Mutating a minibinder against a C1q domain

The target, from a vertebrate C1q domain-containing protein: MYFYHFDPARSIFVAPRKGVYSFSFHVVKVYNRQTIQVSLVLNGWPVISAFAGDQDVTREAATNAGLVMMERGDKVYLKLERGNLMGGWKYSTFSGFLVFPL

The starting design, an 85-residue minibinder: SEEEYIIEIPEEDAKSIEDVIAALAEEDPEAAEALAEAAAVNPVPFELIEYFFGRAVMPSEEGVVIYDFYFDREGGKIHVRVIRR

The predicted pose of the binder on its target:
Amino acid sequence: MYFYHFDPARSIFVAPRKGVYSFSFHVVKVYNRQTIQVSLVLNGWPVISAFAGDQDVTREAATNAGLVMMERGDKVYLKLERGNLMGGWKYSTFSGFLVFPL
Amino acid sequence: SEEEYIIEIPEEDAKSIEDVIAALAEEDPEAAEALAEAAAVNPVPFELIEYFFGRAVMPSEEGVVIYDFYFDREGGKIHVRVIRR
Repeated sequence: MYFYHFDPARSIFVAPRKGVYSFSFHVVKVYNRQTIQVSLVLNGWPVISAFAGDQDVTREAATNAGLVMMERGDKVYLKLERGNLMGGWKYSTFSGFLVFPL
Repeated sequence: SEEEYIIEIPEEDAKSIEDVIAALAEEDPEAAEALAEAAAVNPVPFELIEYFFGRAVMPSEEGVVIYDFYFDREGGKIHVRVIRR
């Protein structure tokens, strides 16, 4: 098991084996009217994105999920493309699991 | 500061992620709630639990506390590594 699958400064997952992985994220912003845009990034390229930004509300979430084929050593992380989480981000989640090995 | 511990659950005592959450709750109810949040949208195949990872950002009085979860399967036991940041 590789403890460094997640970088504390960044949510980085490194695939320990080739396979199809399922990823989900739910990035909550509170007390913040700015638009956020979040991408799940595979080896530097955004592959799944979500957007939250209603000027009339201060609590929204950018949520998405998808299946990603990964080679051993491939890296997936979340990237905040736009906006900030300065008002808080409690109950945000990021997770993944192997659906089937290849 | 970062805190880290491992719980070990005999494989005969857990057949699902919910069983793991229940076992964790006996030791650390807050971590168990965080694991439930991290796993809620991913119906994890329990036979592949060692490849699950999760992070949940939980409320605290000073802001947030972050829980990271790693799983391993070894020696007839499920190992749950819990990291609290």

The site centers on the target strand running from Tyr91 to Leu98. The binder's second strand pairs with it through backbone hydrogen bonds, while a binder loop covers target Phe97 and the binder's third strand reaches target Trp89 and Lys90. All structures and binding outcomes here are computed, and nothing has been measured.

Each variant is built on and compared with the reference, meaning the best design so far, initially the starting design. Mutations are always in the binder.

Leucine in place of Phe52 is predicted to destabilize the complex severely. The phenylalanine, on the second strand, lies against target Ser95 and Phe97, and the variant has no reliably modelled binding position. Leucine is also hydrophobic, so the ring's size or flat shape probably matters.

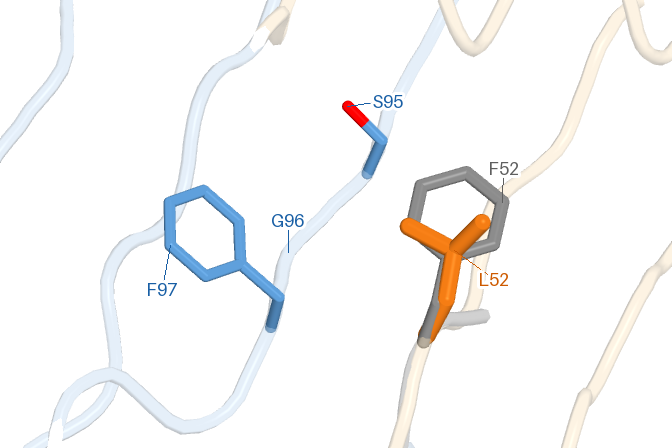
Leucine in place of Phe52 near target Ser95 and Phe97, with the old side chain gray, the new one orange and target residues blue. In every panel, a dashed line is a polar contact in that particular model; some don't hold up in repeat predictions, and the text doesn't count them.

Leucine in place of Asn42 is predicted to be strongly destabilizing. This loop asparagine hydrogen bonds to target Ser95 and touches target Phe97. Leucine is similar in size, but its side chain cannot hydrogen bond, which may be why the binder no longer docks convincingly.

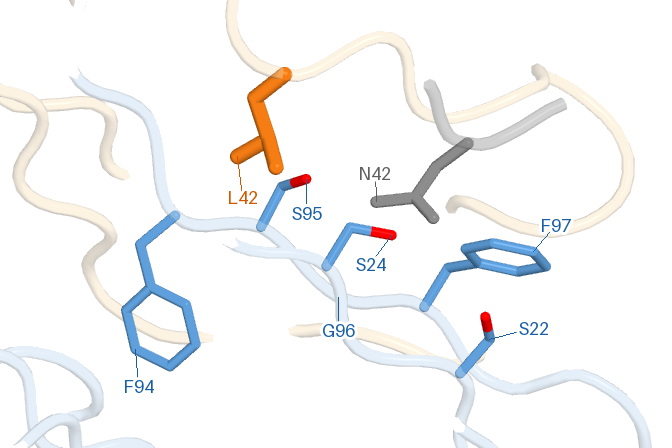
Leucine in place of Asn42, overlaid on the reference pose near target Ser24, Ser95 and Phe97.

With leucine in place of Phe53 and tyrosine in place of Phe71, the predicted complex is far less stable. Phe53 reaches from the second strand into an aromatic cluster of target Phe6, Phe13, Phe23 and Phe94, whereas Phe71, on the third strand, has no consistent target contact. Losing the Phe53 ring is the likelier cause, though the mutations come together and leave no dependable pose to inspect.

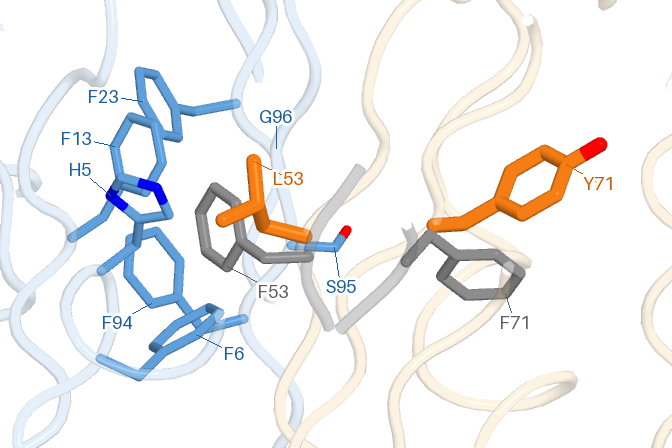
Leucine in place of Phe53 and tyrosine in place of Phe71, with target Phe6, Phe13, Phe23 and Phe94.

Serine in place of Asn42 is predicted to destabilize the complex, though less than leucine does. The binder's placement is again uncertain. Serine is polar but shorter, so reaching target Ser95 may depend on the length and geometry of asparagine's amide.

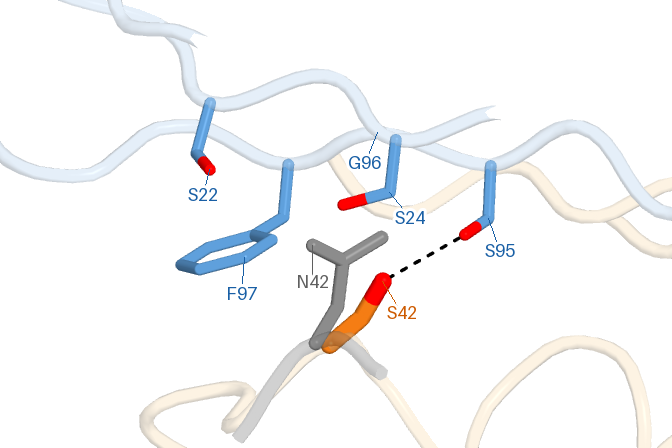
Serine in place of Asn42 near target Ser24, Ser95 and Phe97.

Glutamine in place of Arg55, together with threonine in place of Val57, is predicted to stabilize the complex. Both second-strand positions keep their backbone pairing. Gln55 preserves a hydrogen bond to target Ser11 and adds packing against target Phe94. Thr57 touches target Trp89 as valine does, but its hydroxyl also bonds to the backbone of target Trp89, Tyr91 and Ser92. Threonine thus offers a strand-friendly branched shape plus a polar group, although its share of the gain is not isolated. Both mutations enter the reference.

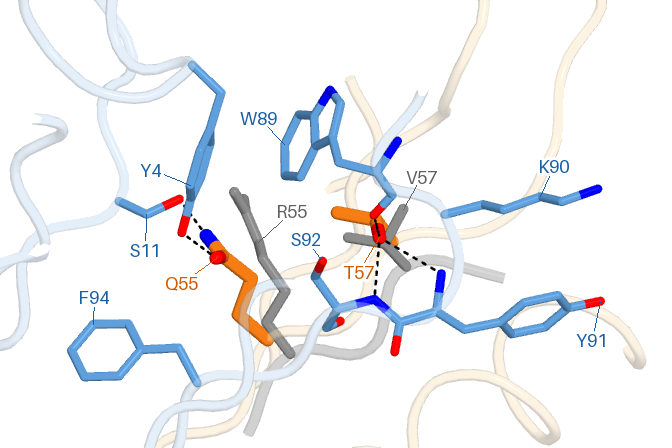
Glutamine in place of Arg55 and threonine in place of Val57, with target Ser11, Trp89, Ser92 and Phe94.

Lysine in place of Val41 is predicted to stabilize the complex. Valine, on the second helix, only grazes the target, while lysine rests against target His26 and Thr93, suggesting that extra reach helps. Elsewhere, binder Leu48 gains contact with target Phe97, and binder Ala38 loses a backbone hydrogen bond to target Ser95. Lys41 is carried forward.

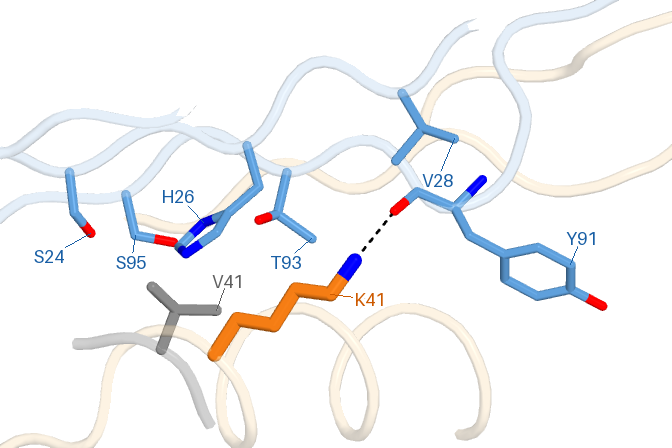
Lysine in place of Val41 near target His26, Tyr91 and Thr93.

Aspartate in place of Val64 brings a large predicted destabilization. The third-strand valine packs against target Trp89 and Lys90, and aspartate retains only the lysine contact. Opposite charges might seem a good match, but no salt bridge appears between them, and nonpolar cover for the tryptophan is probably worth more.

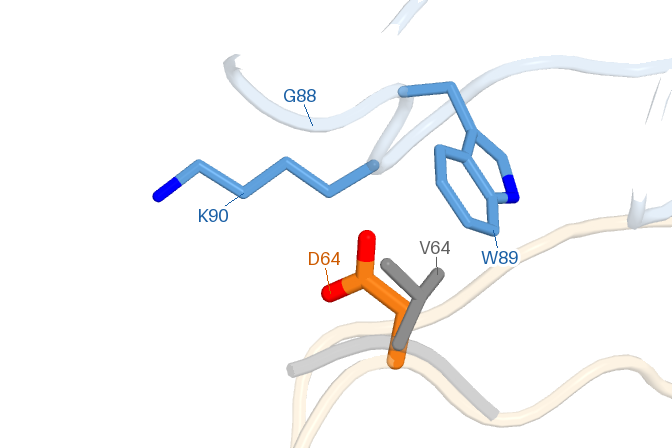
Aspartate in place of Val64 beside target Trp89 and Lys90.

Glutamate in place of Ile66 is predicted to destabilize the complex sharply. Isoleucine, also on the third strand, leans on target Trp89. Glutamate gives that up and merely brushes target Arg10 and Ser11, again suggesting that the tryptophan prefers hydrophobic neighbors.

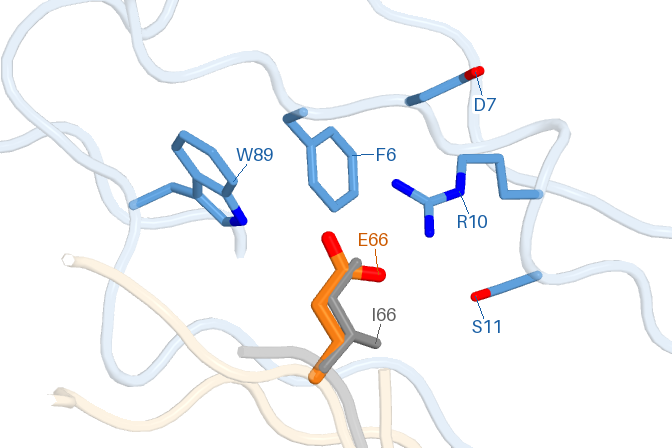
Glutamate in place of Ile66, with target Arg10, Ser11 and Trp89.

Glutamate in place of both Leu48 and Ile66 is predicted to be heavily destabilizing. In the reference, the loop leucine contacts target Phe97 and the isoleucine contacts target Trp89. No trustworthy pose emerges with charges at both spots. Since Glu66 is damaging alone, this says little about position 48.

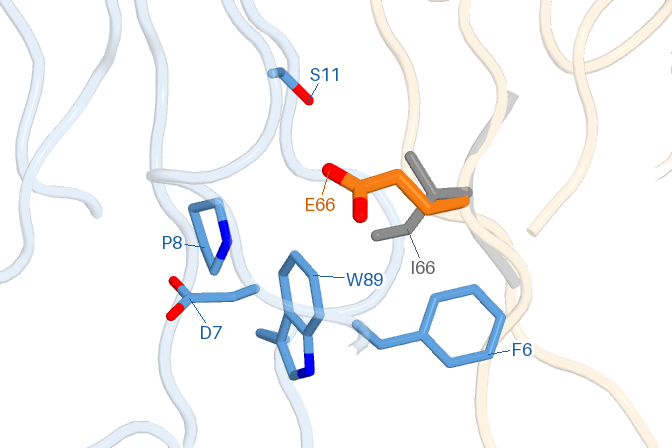
Glutamate in place of Ile66, overlaid on the reference pose near target Phe6, Ser11 and Trp89.

Valine in place of Ile17 is predicted to destabilize the complex greatly. Neither residue makes a lasting target contact from the first helix, yet binder Asn42 loses its bond to the backbone of target Ser95, and binder Phe53 loses contact with target Phe23. Direct contacts at position 17 cannot explain this; altered packing within the binder is one possibility.

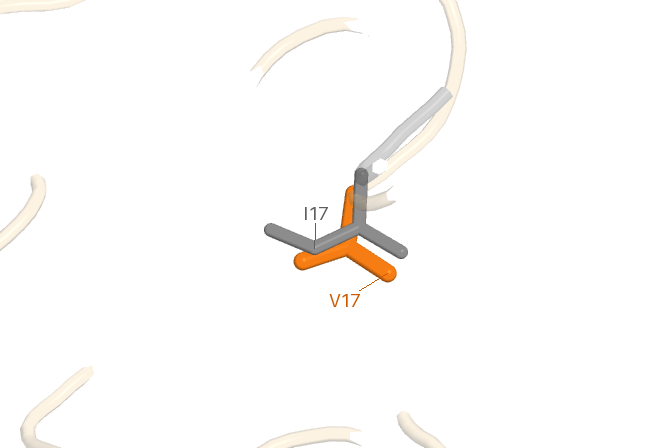
Valine in place of Ile17, with no target residue close enough to draw.

Combining glutamine in place of Asn42 with glutamate in place of Met58 gives a far less stable predicted complex. Gln42 still hydrogen bonds, to target Ser24 and Ser95. On the second strand, however, Glu58 abandons methionine's packing against target Tyr91, and binder Thr57 loses its bonds to that tyrosine's backbone. This points toward position 58 without clearing the glutamine.

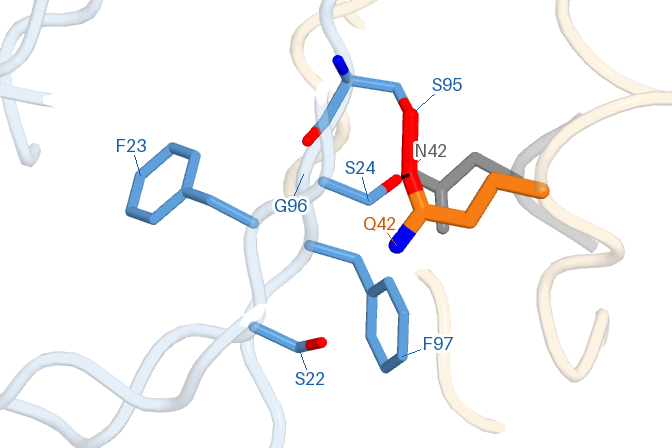
Glutamine in place of Asn42 near target Ser24, Ser95 and Phe97.

Leucine in place of both Phe53 and Arg85 is predicted to destabilize the complex severely. The variant lacks the ring that fills the target's aromatic cluster and the fourth-strand arginine that hydrogen bonds to target Ser11. Neither variant containing Leu53 can be placed with confidence, which implicates that mutation, although it is never tested alone.

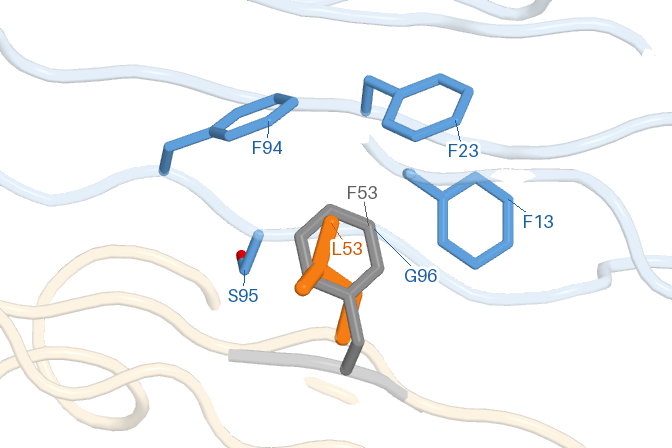
Leucine in place of Phe53, with target Phe13, Phe23 and Phe94.

For arginine in place of Lys41 with leucine in place of Gln55, the prediction is strong destabilization. Arg41 keeps lysine's packing and adds hydrogen bonds, including to target Thr93. Leu55 stays against target Phe94 but loses the bond to target Ser11, while binder Pro45 and Leu48 come off target Phe97. The new bonds apparently do not offset the losses, and either mutation could be responsible.

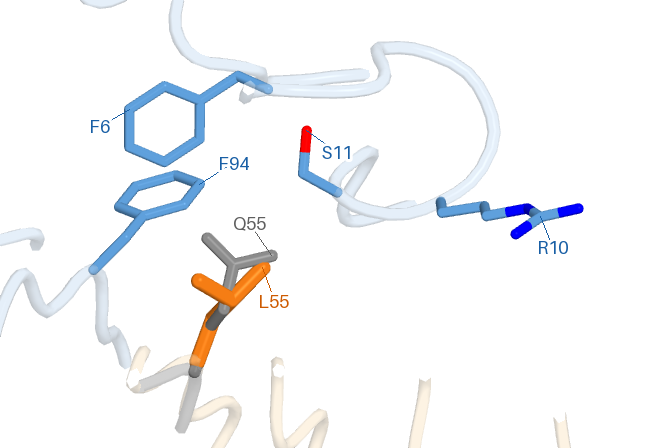
Leucine in place of Gln55 near target Ser11 and Phe94.

Tyrosine in place of Ala56 plus isoleucine in place of Pro59 is predicted to destabilize the complex by a wide margin. Both sit on the second strand. Tyrosine gains packing and a hydrogen bond at target Lys90, where alanine hardly reaches the target, but isoleucine loses proline's fit against target Lys90 and Tyr91. The binder shifts, and its Phe52 leaves target Phe97, so the added bulk may be hard to accommodate.

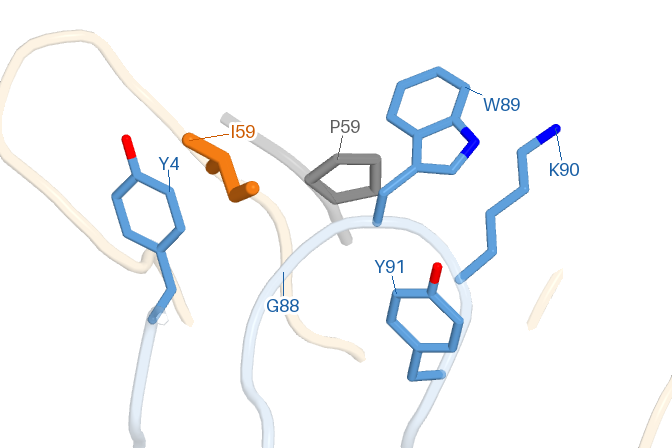
Isoleucine in place of Pro59, with target Trp89, Lys90 and Tyr91.

Tyrosine in place of Gly54 plus asparagine in place of Asp68 is predicted to stabilize the complex. Glycine offers little contact, whereas tyrosine lies against target Ser95 and generally suits a strand better. On the third strand, neutral Asn68 meets target Phe6, where aspartate has no steady partner. Binder Asn42 also trades its bond to the backbone of target Ser95 for bonds to target His26 and Thr93. Either mutation may drive the gain, and both join the reference.

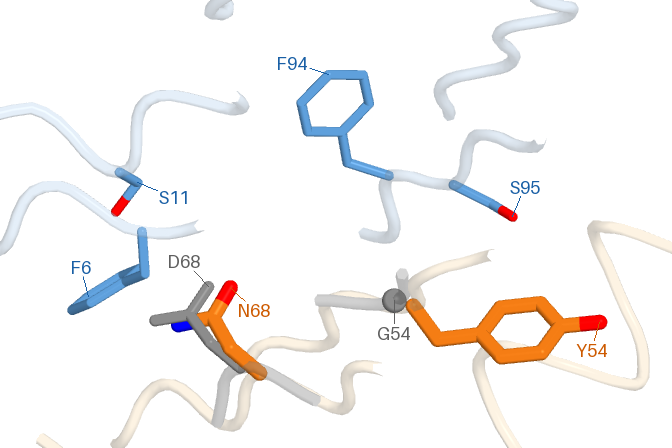
Tyrosine in place of Gly54 and asparagine in place of Asp68, with target Phe6, Phe94 and Ser95.

Glycine in place of Tyr54 and valine in place of Thr57, both starting residues, are together predicted to destabilize the complex. The ring's packing on target Ser95 disappears, as do the hydroxyl's bonds to the target backbone. Valine keeps the strand pairing, but the binder shifts. At least one of the two replaced side chains therefore seems useful.

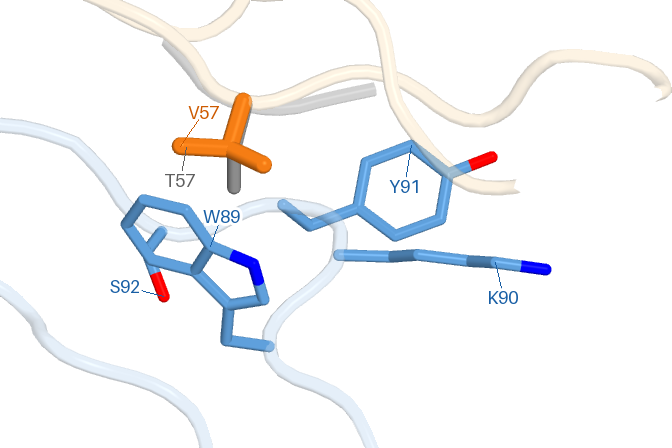
Valine in place of Thr57 beside target Trp89, Tyr91 and Ser92.

With phenylalanine in place of Val44 and isoleucine in place of Met58, the predicted destabilization is large. Phe44 contacts target Phe97 from the loop as valine does, though binder Pro45 loses that contact. Ile58 no longer reaches target Tyr91. Both replacements for methionine lose this packing, hinting that a long, flexible, nonpolar chain fits best, though neither is tested alone.

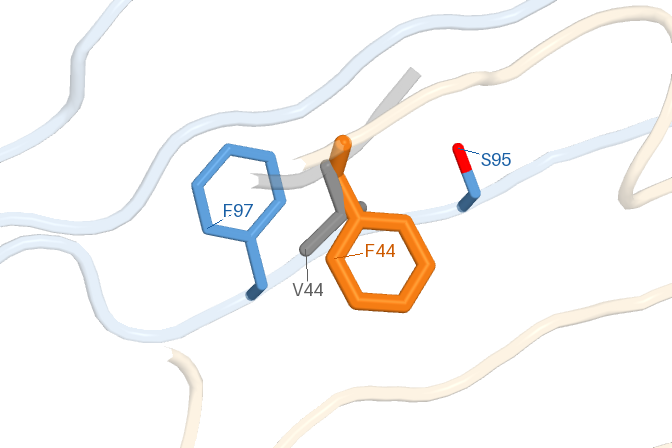
Phenylalanine in place of Val44 near target Ser95 and Phe97.

The best design overall carries Lys41, Tyr54, Gln55, Thr57 and Asn68, and is predicted to form a far more stable complex than the starting design: SEEEYIIEIPEEDAKSIEDVIAALAEEDPEAAEALAEAAAKNPVPFELIEYFFYQATMPSEEGVVIYNFYFDREGGKIHVRVIRR

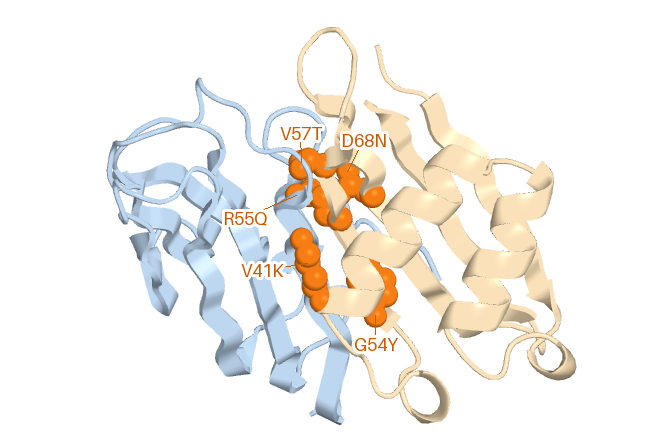
The whole final complex, with the target pale blue, the binder pale orange and side chains that differ from the start as orange spheres.

For this target, the predictions favor a binder strand paired along target Tyr91 to Leu98, with phenylalanine at binder position 52 against target Phe97 and, probably, at 53 in the aromatic cluster. They favor asparagine at binder position 42 for hydrogen bonding, lysine's reach at 41 toward target His26, and branched hydrophobic residues at 64 and 66 over target Trp89. On evidence from paired mutations only, they also favor binder Tyr54 with Asn68, polar Gln55 with Thr57, and Met58 and Pro59 against target Tyr91.

They disfavor acidic side chains where the binder covers target aromatics, leucine in place of the interface phenylalanines, and shortening binder Ile17, even though it makes no steady contact with the target.